# A nanobody at the helical face of a nucleotidyltransferase domain

A tryptophan presents its broad indole ring from a helix of the target, a nucleotidyltransferase domain-containing protein from Flavobacteriales. Around it lie nonpolar side chains, several acidic residues and a loop with accessible backbone. The binder is a nanobody of 113 residues.

Target sequence: MLKNLIAKDREGFKHLCETHEVASLHAFGSSVAGDFNESSDVDLIVDFKAKDPLRFGELMLALWDKLEGFFGRKVDLLTLRSVKNPVMLSEIDRTKLLVYDGSQAQVLV

Starting nanobody: QVQLQESGGGLVQPGGSLRLSCAASGTSSNLYSAGWYRQAPGKERELVASIFGEGFIVYAESVEGRFTISRDNVKNTLYLQMNSLKPEDTAMYYCRDYRENSWGQGTQVTVSS

In silico complex, binder last:
């Protein structure tokens, strides 16, 4: 379960999200499914507090690198700004699970 | 495995234009999140432009309004249209696939009077 990976270092995960100005982080798709396992990629969708596109892009790449380090595996990091495919949008909406809420600096899993 | 090959560089006068291409091969990579970087002699590699997914695009301040990043999903090719070129744009230009963290070999752009 993805929540077990986060629980191994809950404070480190919180700090990582705080230092990258994360407004919200959701897991989605196979990352919240019951068949998530040791070989699964981690599928995440992020929003940042910063709205300037240059700053947003910088935070995307910096956070992406740190999340792969944290989870020890490949991460697919997306933002809703980058998704137009209606099948993917529907999958995200149907499966998304909030794991970090930046308004309260709170890990939710 | 993704292999990236840049092309389209060359020598151009100030104010001129070039279009760089980056072709992805070897796997079914589509350069879904990817970017262009450049490195001038004696300087660190710096971001020029990124495209994330289906059209979230970011430019370095120094190139905004002059350069345009785009992608052809059928050809798995990333482009950089460079207009109004300046001598300070002289650099080796590299393509990067963000998911695979793969880099191309680079293509030289030289802008001189």
């Amino acid at each position: 379960m993805l929540k077990n990976l986060i629980a191994k270092d809950r404070e480190g995960f919180k700090h990582l999200c705080e230092t990258h100005e994360v407004a919200s982080l959701h897991a989605f798709g196979s990352s919240v499914a019951g068949d998530f396992n040791e070989s699964s990629d981690v599928d995440l969708i992020v929003d940042f507090k910063a709205k300037d596109p240059l700053r947003f892009g910088e935070l995307m790449l910096a956070l992406w690198d740190k999340l792969e380090g944290f989870f020890g595996r490949k991460v697919d990091l997306l933002t809703l700004r980058s998704v137009k495919n209606p099948v993917m949008l529907s999958e995200i909406d149907r499966t998304k699970l909030l794991v970090y809420d930046g308004s309260q600096a709170q890990v939710l899993v | 495995q993704v292999q990236l090959q840049e092309s389209g560089g060359g020598l151009v006068q100030p104010g001129g234009s070039l279009r760089l291409s980056c072709a992805a091969s070897g796997t079914s990579s589509n350069l879904y999140s990817a970017g262009w970087y450049r490195q001038a002699p004696g300087k660190e590699r710096e971001l020029v432009a990124s495209i994330f997914g289906e059209g979230f695009i970011v430019y370095a301040e120094s190139v905004e309004g002059r350069f345009t990043i785009s992608r052809d999903n059928v050809k798995n090719t990333l482009y950089l249209q460079m207009n109004s070129l300046k001598p300070e744009d002289t650099a080796m230009y590299y393509c990067r696939d963000y998911r695979e963290n793969s880099w191309g070999q680079g293509t030289q752009v030289t802008v001189s009077s």

All structures and binding outcomes here are computed estimates, and none has been measured. Numbering is sequential along each chain and follows no antibody scheme. Each candidate is made from, and compared with, the current lead, which at first is the starting nanobody.

## 1. Ser33→Thr

Binder Ser33, in CDR1, rests against that tryptophan, target Trp64. With threonine here, computed binding goes down. The Trp64 contact remains and no partner is added, so the contacts leave the loss unexplained; the extra methyl group may fit awkwardly.

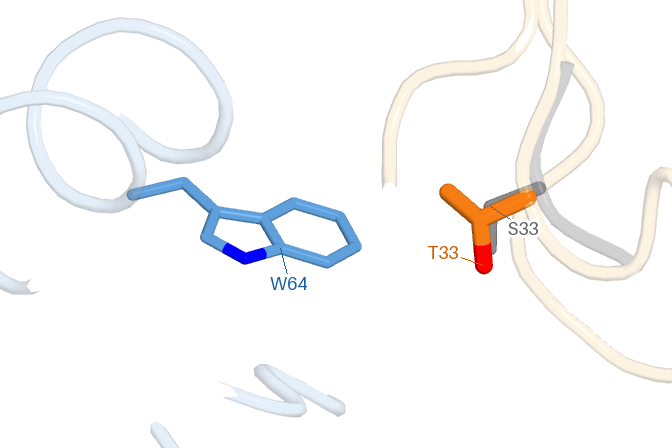
Ser33→Thr beside target Trp64, with the old side chain gray, the new one orange and target residues blue. The close-ups each come from a single predicted structure, whose polar contacts are dashed; the discussion ignores those that don't recur across predictions.

## 2. Gly55→Asp

Gly55 in the binder's CDR2 has no steady contact with the target. The replacement lowers computed binding. Aspartate forms a salt bridge with target Lys84, but binder Arg99 loses a backbone hydrogen bond to target Lys74. The loop may need glycine's conformational freedom more than an added ion pair.

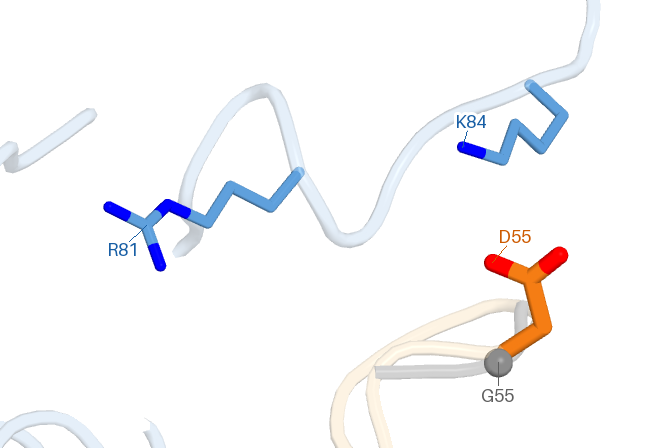
Gly55→Asp with target Arg81 and Lys84.

## 3. Tyr32→Trp

In CDR1, binder Tyr32 lies against target Leu78 and hydrogen-bonds to the backbone of target Ser82. Computed binding falls in this candidate. Tryptophan only grazes those residues and makes no such bond, suggesting that a larger ring cannot stand in for a well-placed hydroxyl.

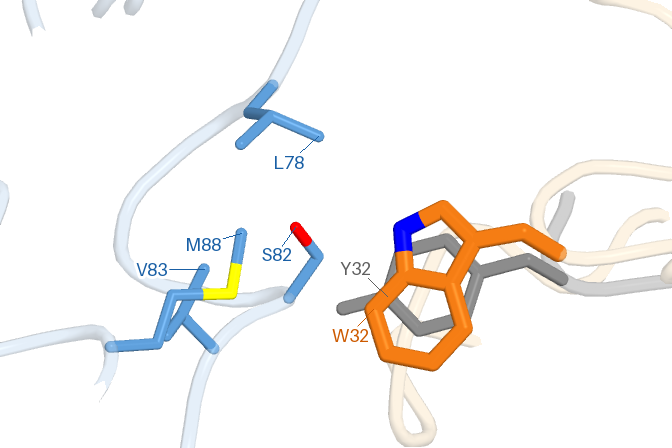
Tyr32→Trp with target Leu78, Ser82, Val83 and Met88.

## 4. Phe56→Lys

The binder's Phe56, in CDR2, nestles among the target's own Phe56, Thr79, Arg81 and Ser82. Lysine sends computed binding sharply down, and the complex can no longer be modelled reliably. A likely cause is the loss of ring packing, compounded by a positive charge near Arg81.

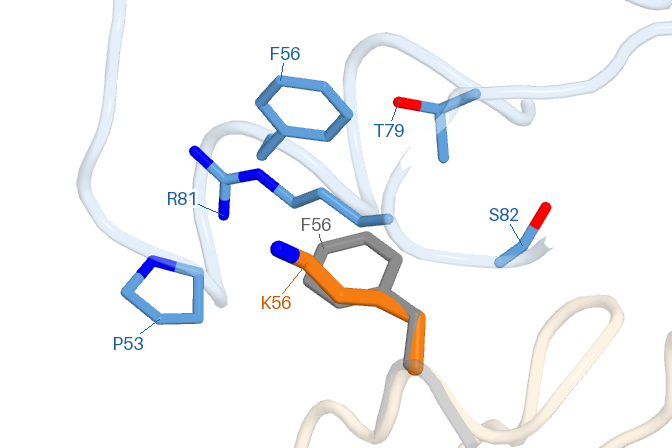
Phe56→Lys, laid onto the earlier design's pose, with target Pro53, Phe56, Thr79, Arg81 and Ser82.

## 5. Glu54→Asn

Binder Glu54, also in CDR2, runs along target Val83, Lys84 and Asn85. Its main chain hydrogen-bonds with that of target Ser82, and its side chain with the backbone of Lys84 and Asn85. Computed binding drops steeply with asparagine. No dependable pose emerges, but a shorter, neutral side chain plausibly cannot replace a carboxylate reaching toward backbone NH groups.

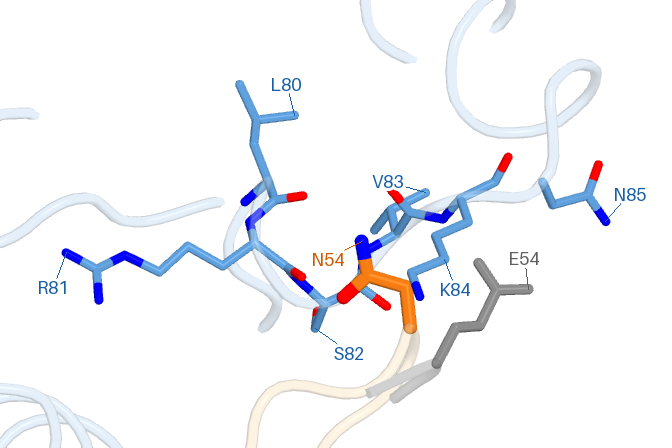
Glu54→Asn, laid onto the earlier design's pose, with target Leu80 through Asn85.

## 6. Arg99→Lys

From CDR3, binder Arg99 forms salt bridges with target Asp41 and Asp76, touches Trp64 and hydrogen-bonds through its backbone to Lys74. Computed binding goes up, and this candidate becomes the current lead. Lysine keeps the salt bridges, though not the Trp64 contact or the backbone bond, while binder Phe52 now reaches Trp64. The smaller charged group may let neighbouring residues settle differently.

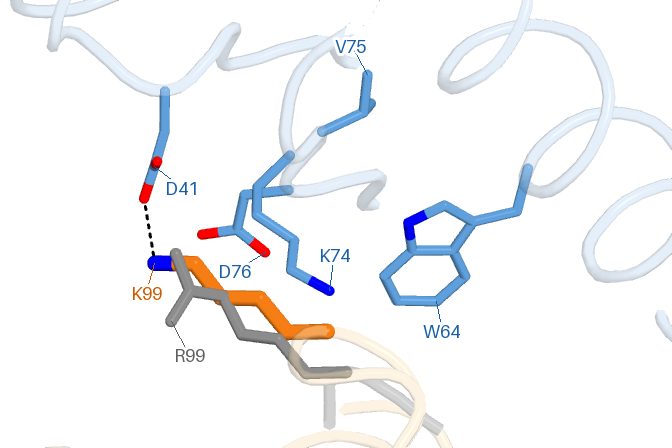
Arg99→Lys with target Asp41, Trp64, Lys74, Val75 and Asp76.

## 7. Lys99→Ile

The binder's new Lys99 pairs with target Asp41 and Asp76. Isoleucine brings a large fall in computed binding. It leans on target Trp64, but the aspartate bridges vanish and binder Phe52 leaves target Gly57. A fresh salt bridge from binder Glu100 to target Lys74 does not compensate, which suggests that the charge at position 99 is central.

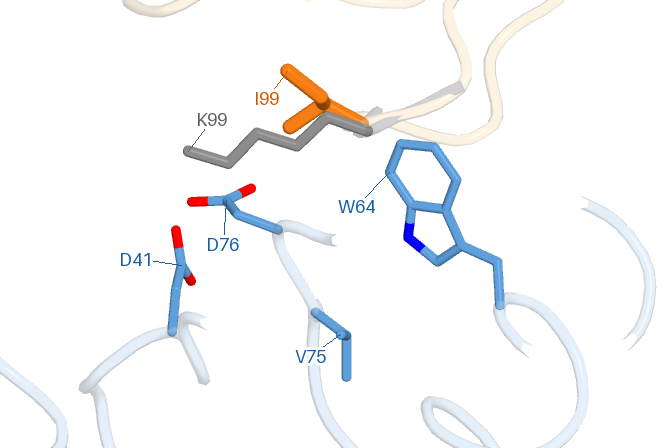
Lys99→Ile with target Asp41, Trp64, Val75 and Asp76.

## 8. Lys99→Leu

Leucine, branched farther from the backbone than isoleucine, takes the place of the same aspartate-bound lysine. Again computed binding goes far down, this time without a trustworthy pose. Together the aliphatic replacements imply that the target's acidic pair needs a cation, whatever the shape of the hydrocarbon offered.

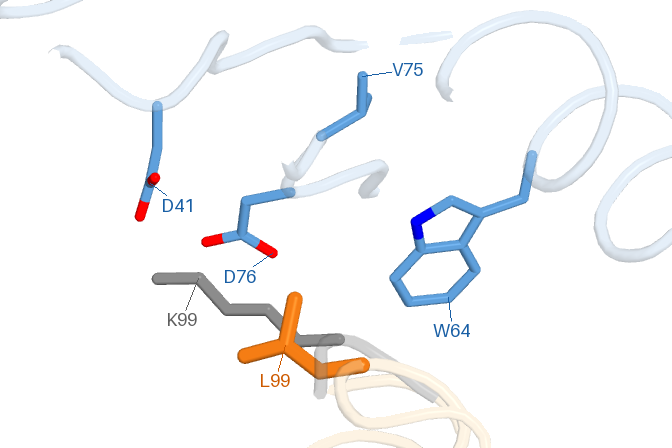
Lys99→Leu with target Asp41, Trp64, Val75 and Asp76.

## 9. Asn101→Lys

Binder Asn101, in CDR3, makes no lasting contact with the target. Computed binding rises, and Lys101 joins Lys99 in the current lead. The lysine forms a salt bridge with target Asp65, and binder Glu100 pairs with target Lys74. A long, positive side chain seems to reach an acidic stretch of helix that asparagine leaves unused.

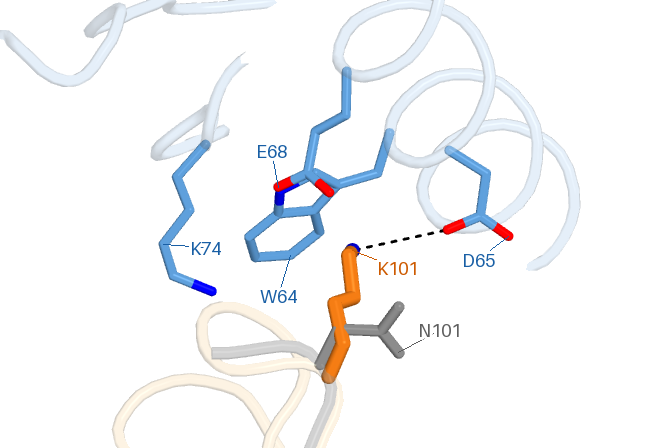
Asn101→Lys with target Trp64, Asp65, Glu68 and Lys74.

## 10. Tyr32→Ile

Binder Tyr32 still touches target Leu78 and bonds to the Ser82 backbone. With isoleucine, computed binding declines. The new side chain finds no steady partner, and binder Glu54 and Phe56 lose touch with target Val83 and Pro53, respectively. Although binder Lys101 gains a bridge to target Glu68, hydrophobic bulk appears a poor substitute for tyrosine's reach and hydroxyl.

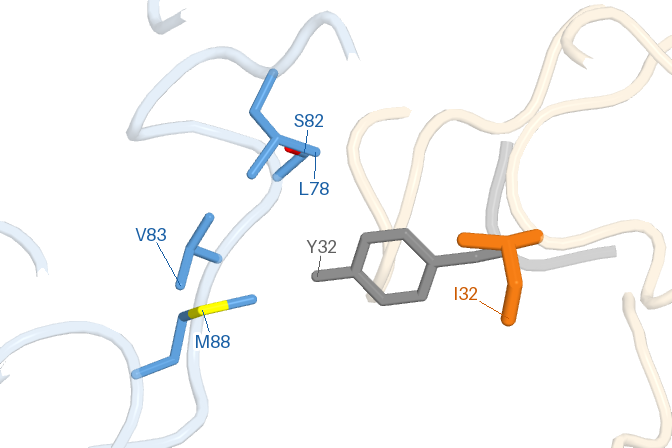
Tyr32→Ile with target Leu78, Ser82, Val83 and Met88.

## 11. Tyr32→Ala

Alanine trims the same tyrosine, with its Leu78 and Ser82 contacts, to a methyl group. Computed binding goes down here too. Position 32 disengages, and binder Glu54 packs less fully along target Val83 and Asn85, while the Lys101 bridge to target Glu68 appears again. Every alternative tried lacks the bond to Ser82, making its loss the likeliest shared cause.

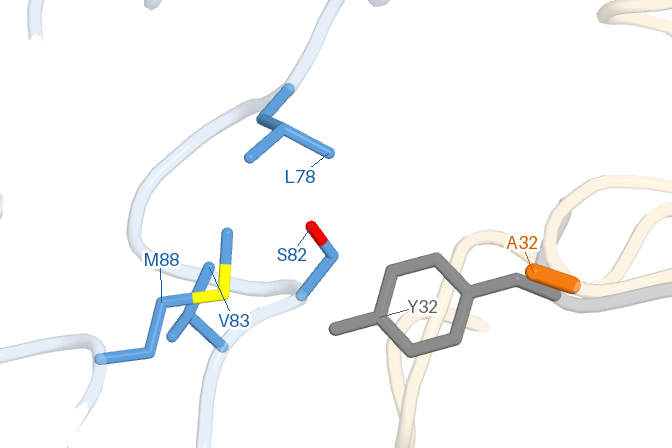
Tyr32→Ala with target Leu78, Ser82, Val83 and Met88.

## 12. Tyr98→His

Binder Tyr98, in CDR3, sits against target Leu61 and Trp64. Histidine raises computed binding and is carried into the current lead. It keeps both partners, and the changes lie elsewhere. Binder framework residue Leu47 meets Leu61, binder Arg96 forms a salt bridge with target Asp65, and binder Glu54 adds a backbone hydrogen bond to target Lys84, although binder Phe56 leaves target Pro53. The smaller ring may let the nanobody seat more closely on the helix.

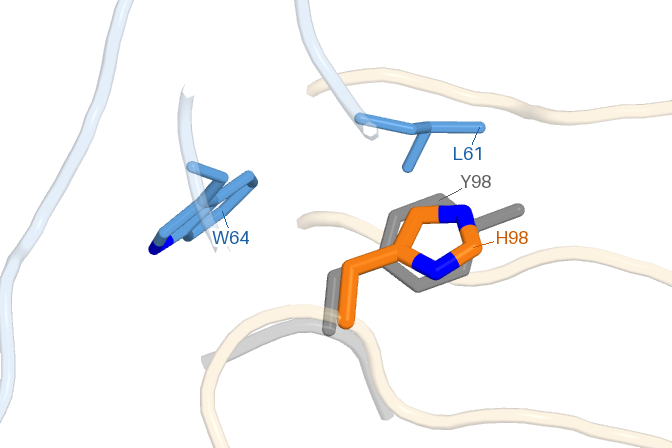
Tyr98→His with target Leu61 and Trp64.

## 13. Phe56→Val

The ring of binder Phe56 remains among target Phe56, Thr79, Arg81 and Ser82. Computed binding is lower with valine. The Thr79 contact goes, as does the added backbone bond from binder Glu54 to target Lys84, while binder Val58 picks up target Gly57. Valine is nonpolar but probably too short to fill the space.

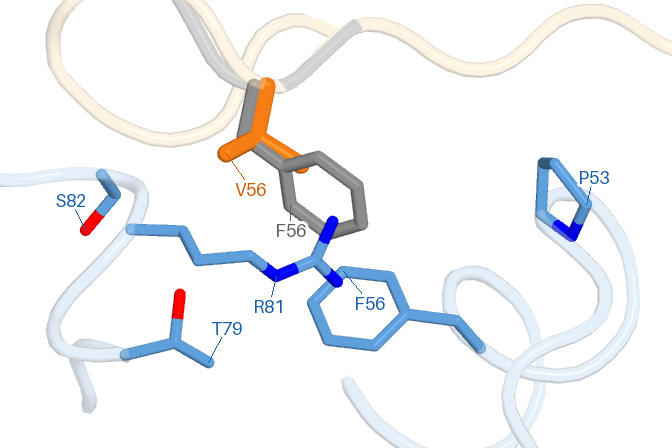
Phe56→Val with target Pro53, Phe56, Thr79, Arg81 and Ser82.

## 14. Lys99→Arg

In the current lead, binder Lys99 bridges target Asp41 and Asp76 and also brushes Trp64. Restoring arginine leaves computed binding essentially level, so lysine stays. Arginine keeps these contacts and also touches target Lys74. Lysine's earlier advantage thus seems to depend on the surrounding sequence, with positive charge the lasting requirement.

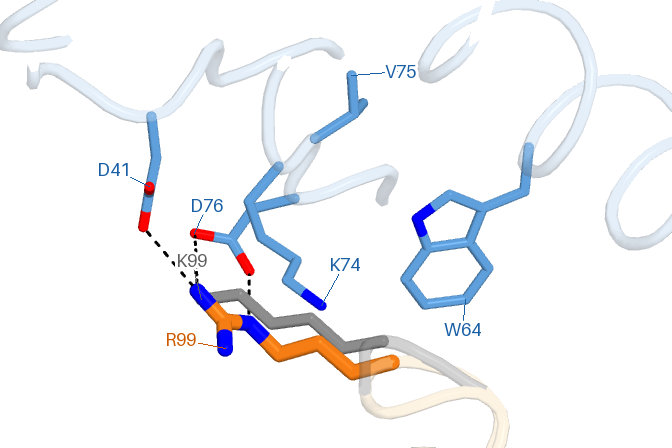
Lys99→Arg with target Asp41, Trp64, Lys74, Val75 and Asp76.

## 15. Phe56→Met

Methionine offers a flexible chain in place of the binder ring that contacts target Phe56, Thr79, Arg81 and Ser82. Down goes computed binding. Only target Phe56 and Arg81 remain as partners, and binder Glu54 again loses its backbone bond to target Lys84. A flat, rigid ring apparently fills this recess better and may help steady CDR2.

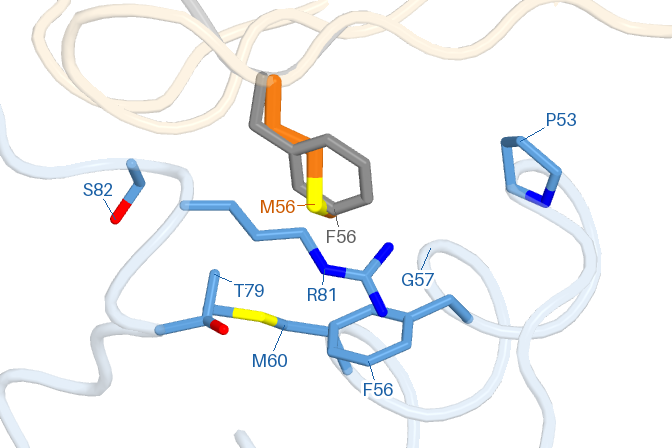
Phe56→Met with target Pro53, Phe56, Gly57, Met60, Thr79, Arg81 and Ser82.

## 16. Lys101→Arg

Binder Lys101 now forms salt bridges with both Asp65 and Glu68 of the target. Computed binding holds about steady with arginine, and the current lead is retained. Arginine keeps Glu68 but gives up Asp65, while binder Phe52 gains contact with target Trp64. Either long cation seems to serve at this acidic patch.

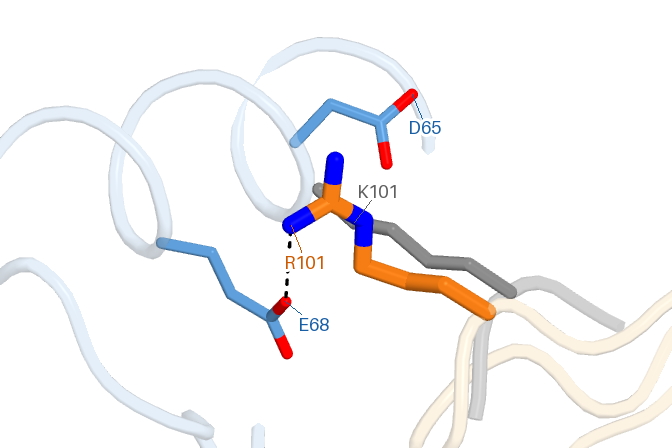
Lys101→Arg with target Asp65 and Glu68.

## The resulting nanobody

The best design overall is candidate 12, carrying Tyr98→His/Arg99→Lys/Asn101→Lys, all in CDR3. Its computed binding is far above that of the starting nanobody, and its interface is predicted with confidence.

Final sequence: QVQLQESGGGLVQPGGSLRLSCAASGTSSNLYSAGWYRQAPGKERELVASIFGEGFIVYAESVEGRFTISRDNVKNTLYLQMNSLKPEDTAMYYCRDHKEKSWGQGTQVTVSS

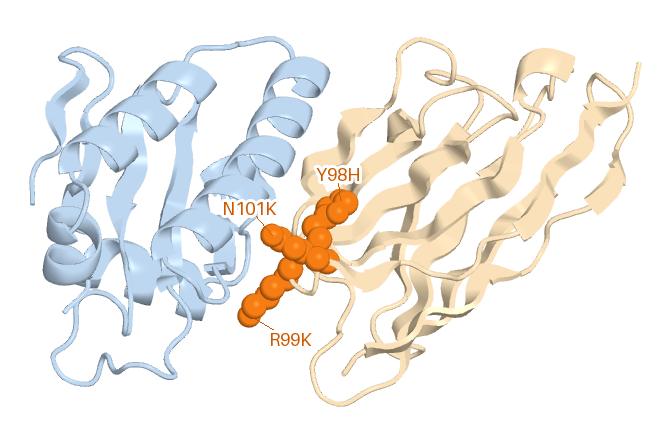
The whole final complex, with the target pale blue, the binder pale orange and side chains that differ from the start as orange spheres.

## What the target asks of a binder

The predictions favor positive charge in CDR3. Binder position 99 needs lysine or arginine facing target Asp41 and Asp76, and position 101 benefits from either near Asp65 and Glu68. Binder Arg96 and Glu100 extend this network to target Asp65 and Lys74. Against target Leu61 and Trp64, histidine is preferred to tyrosine at binder position 98, and serine to threonine at 33.

Along the target's Ser82 to Asn85 backbone, the predictions favor the hydrogen bonds of binder Tyr32 and Glu54, with glycine kept at 55 and phenylalanine filling the recess at 56. Binder Leu47, Phe52 and Val58 cover the nonpolar face of the helix, though they were not varied.

The replacements to avoid, on these predictions, are above all aliphatic residues at 99, lysine at 56 and asparagine at 54. Smaller penalties follow from giving up tyrosine at 32, putting valine or methionine at 56, or placing aspartate at 55 despite the salt bridge it makes.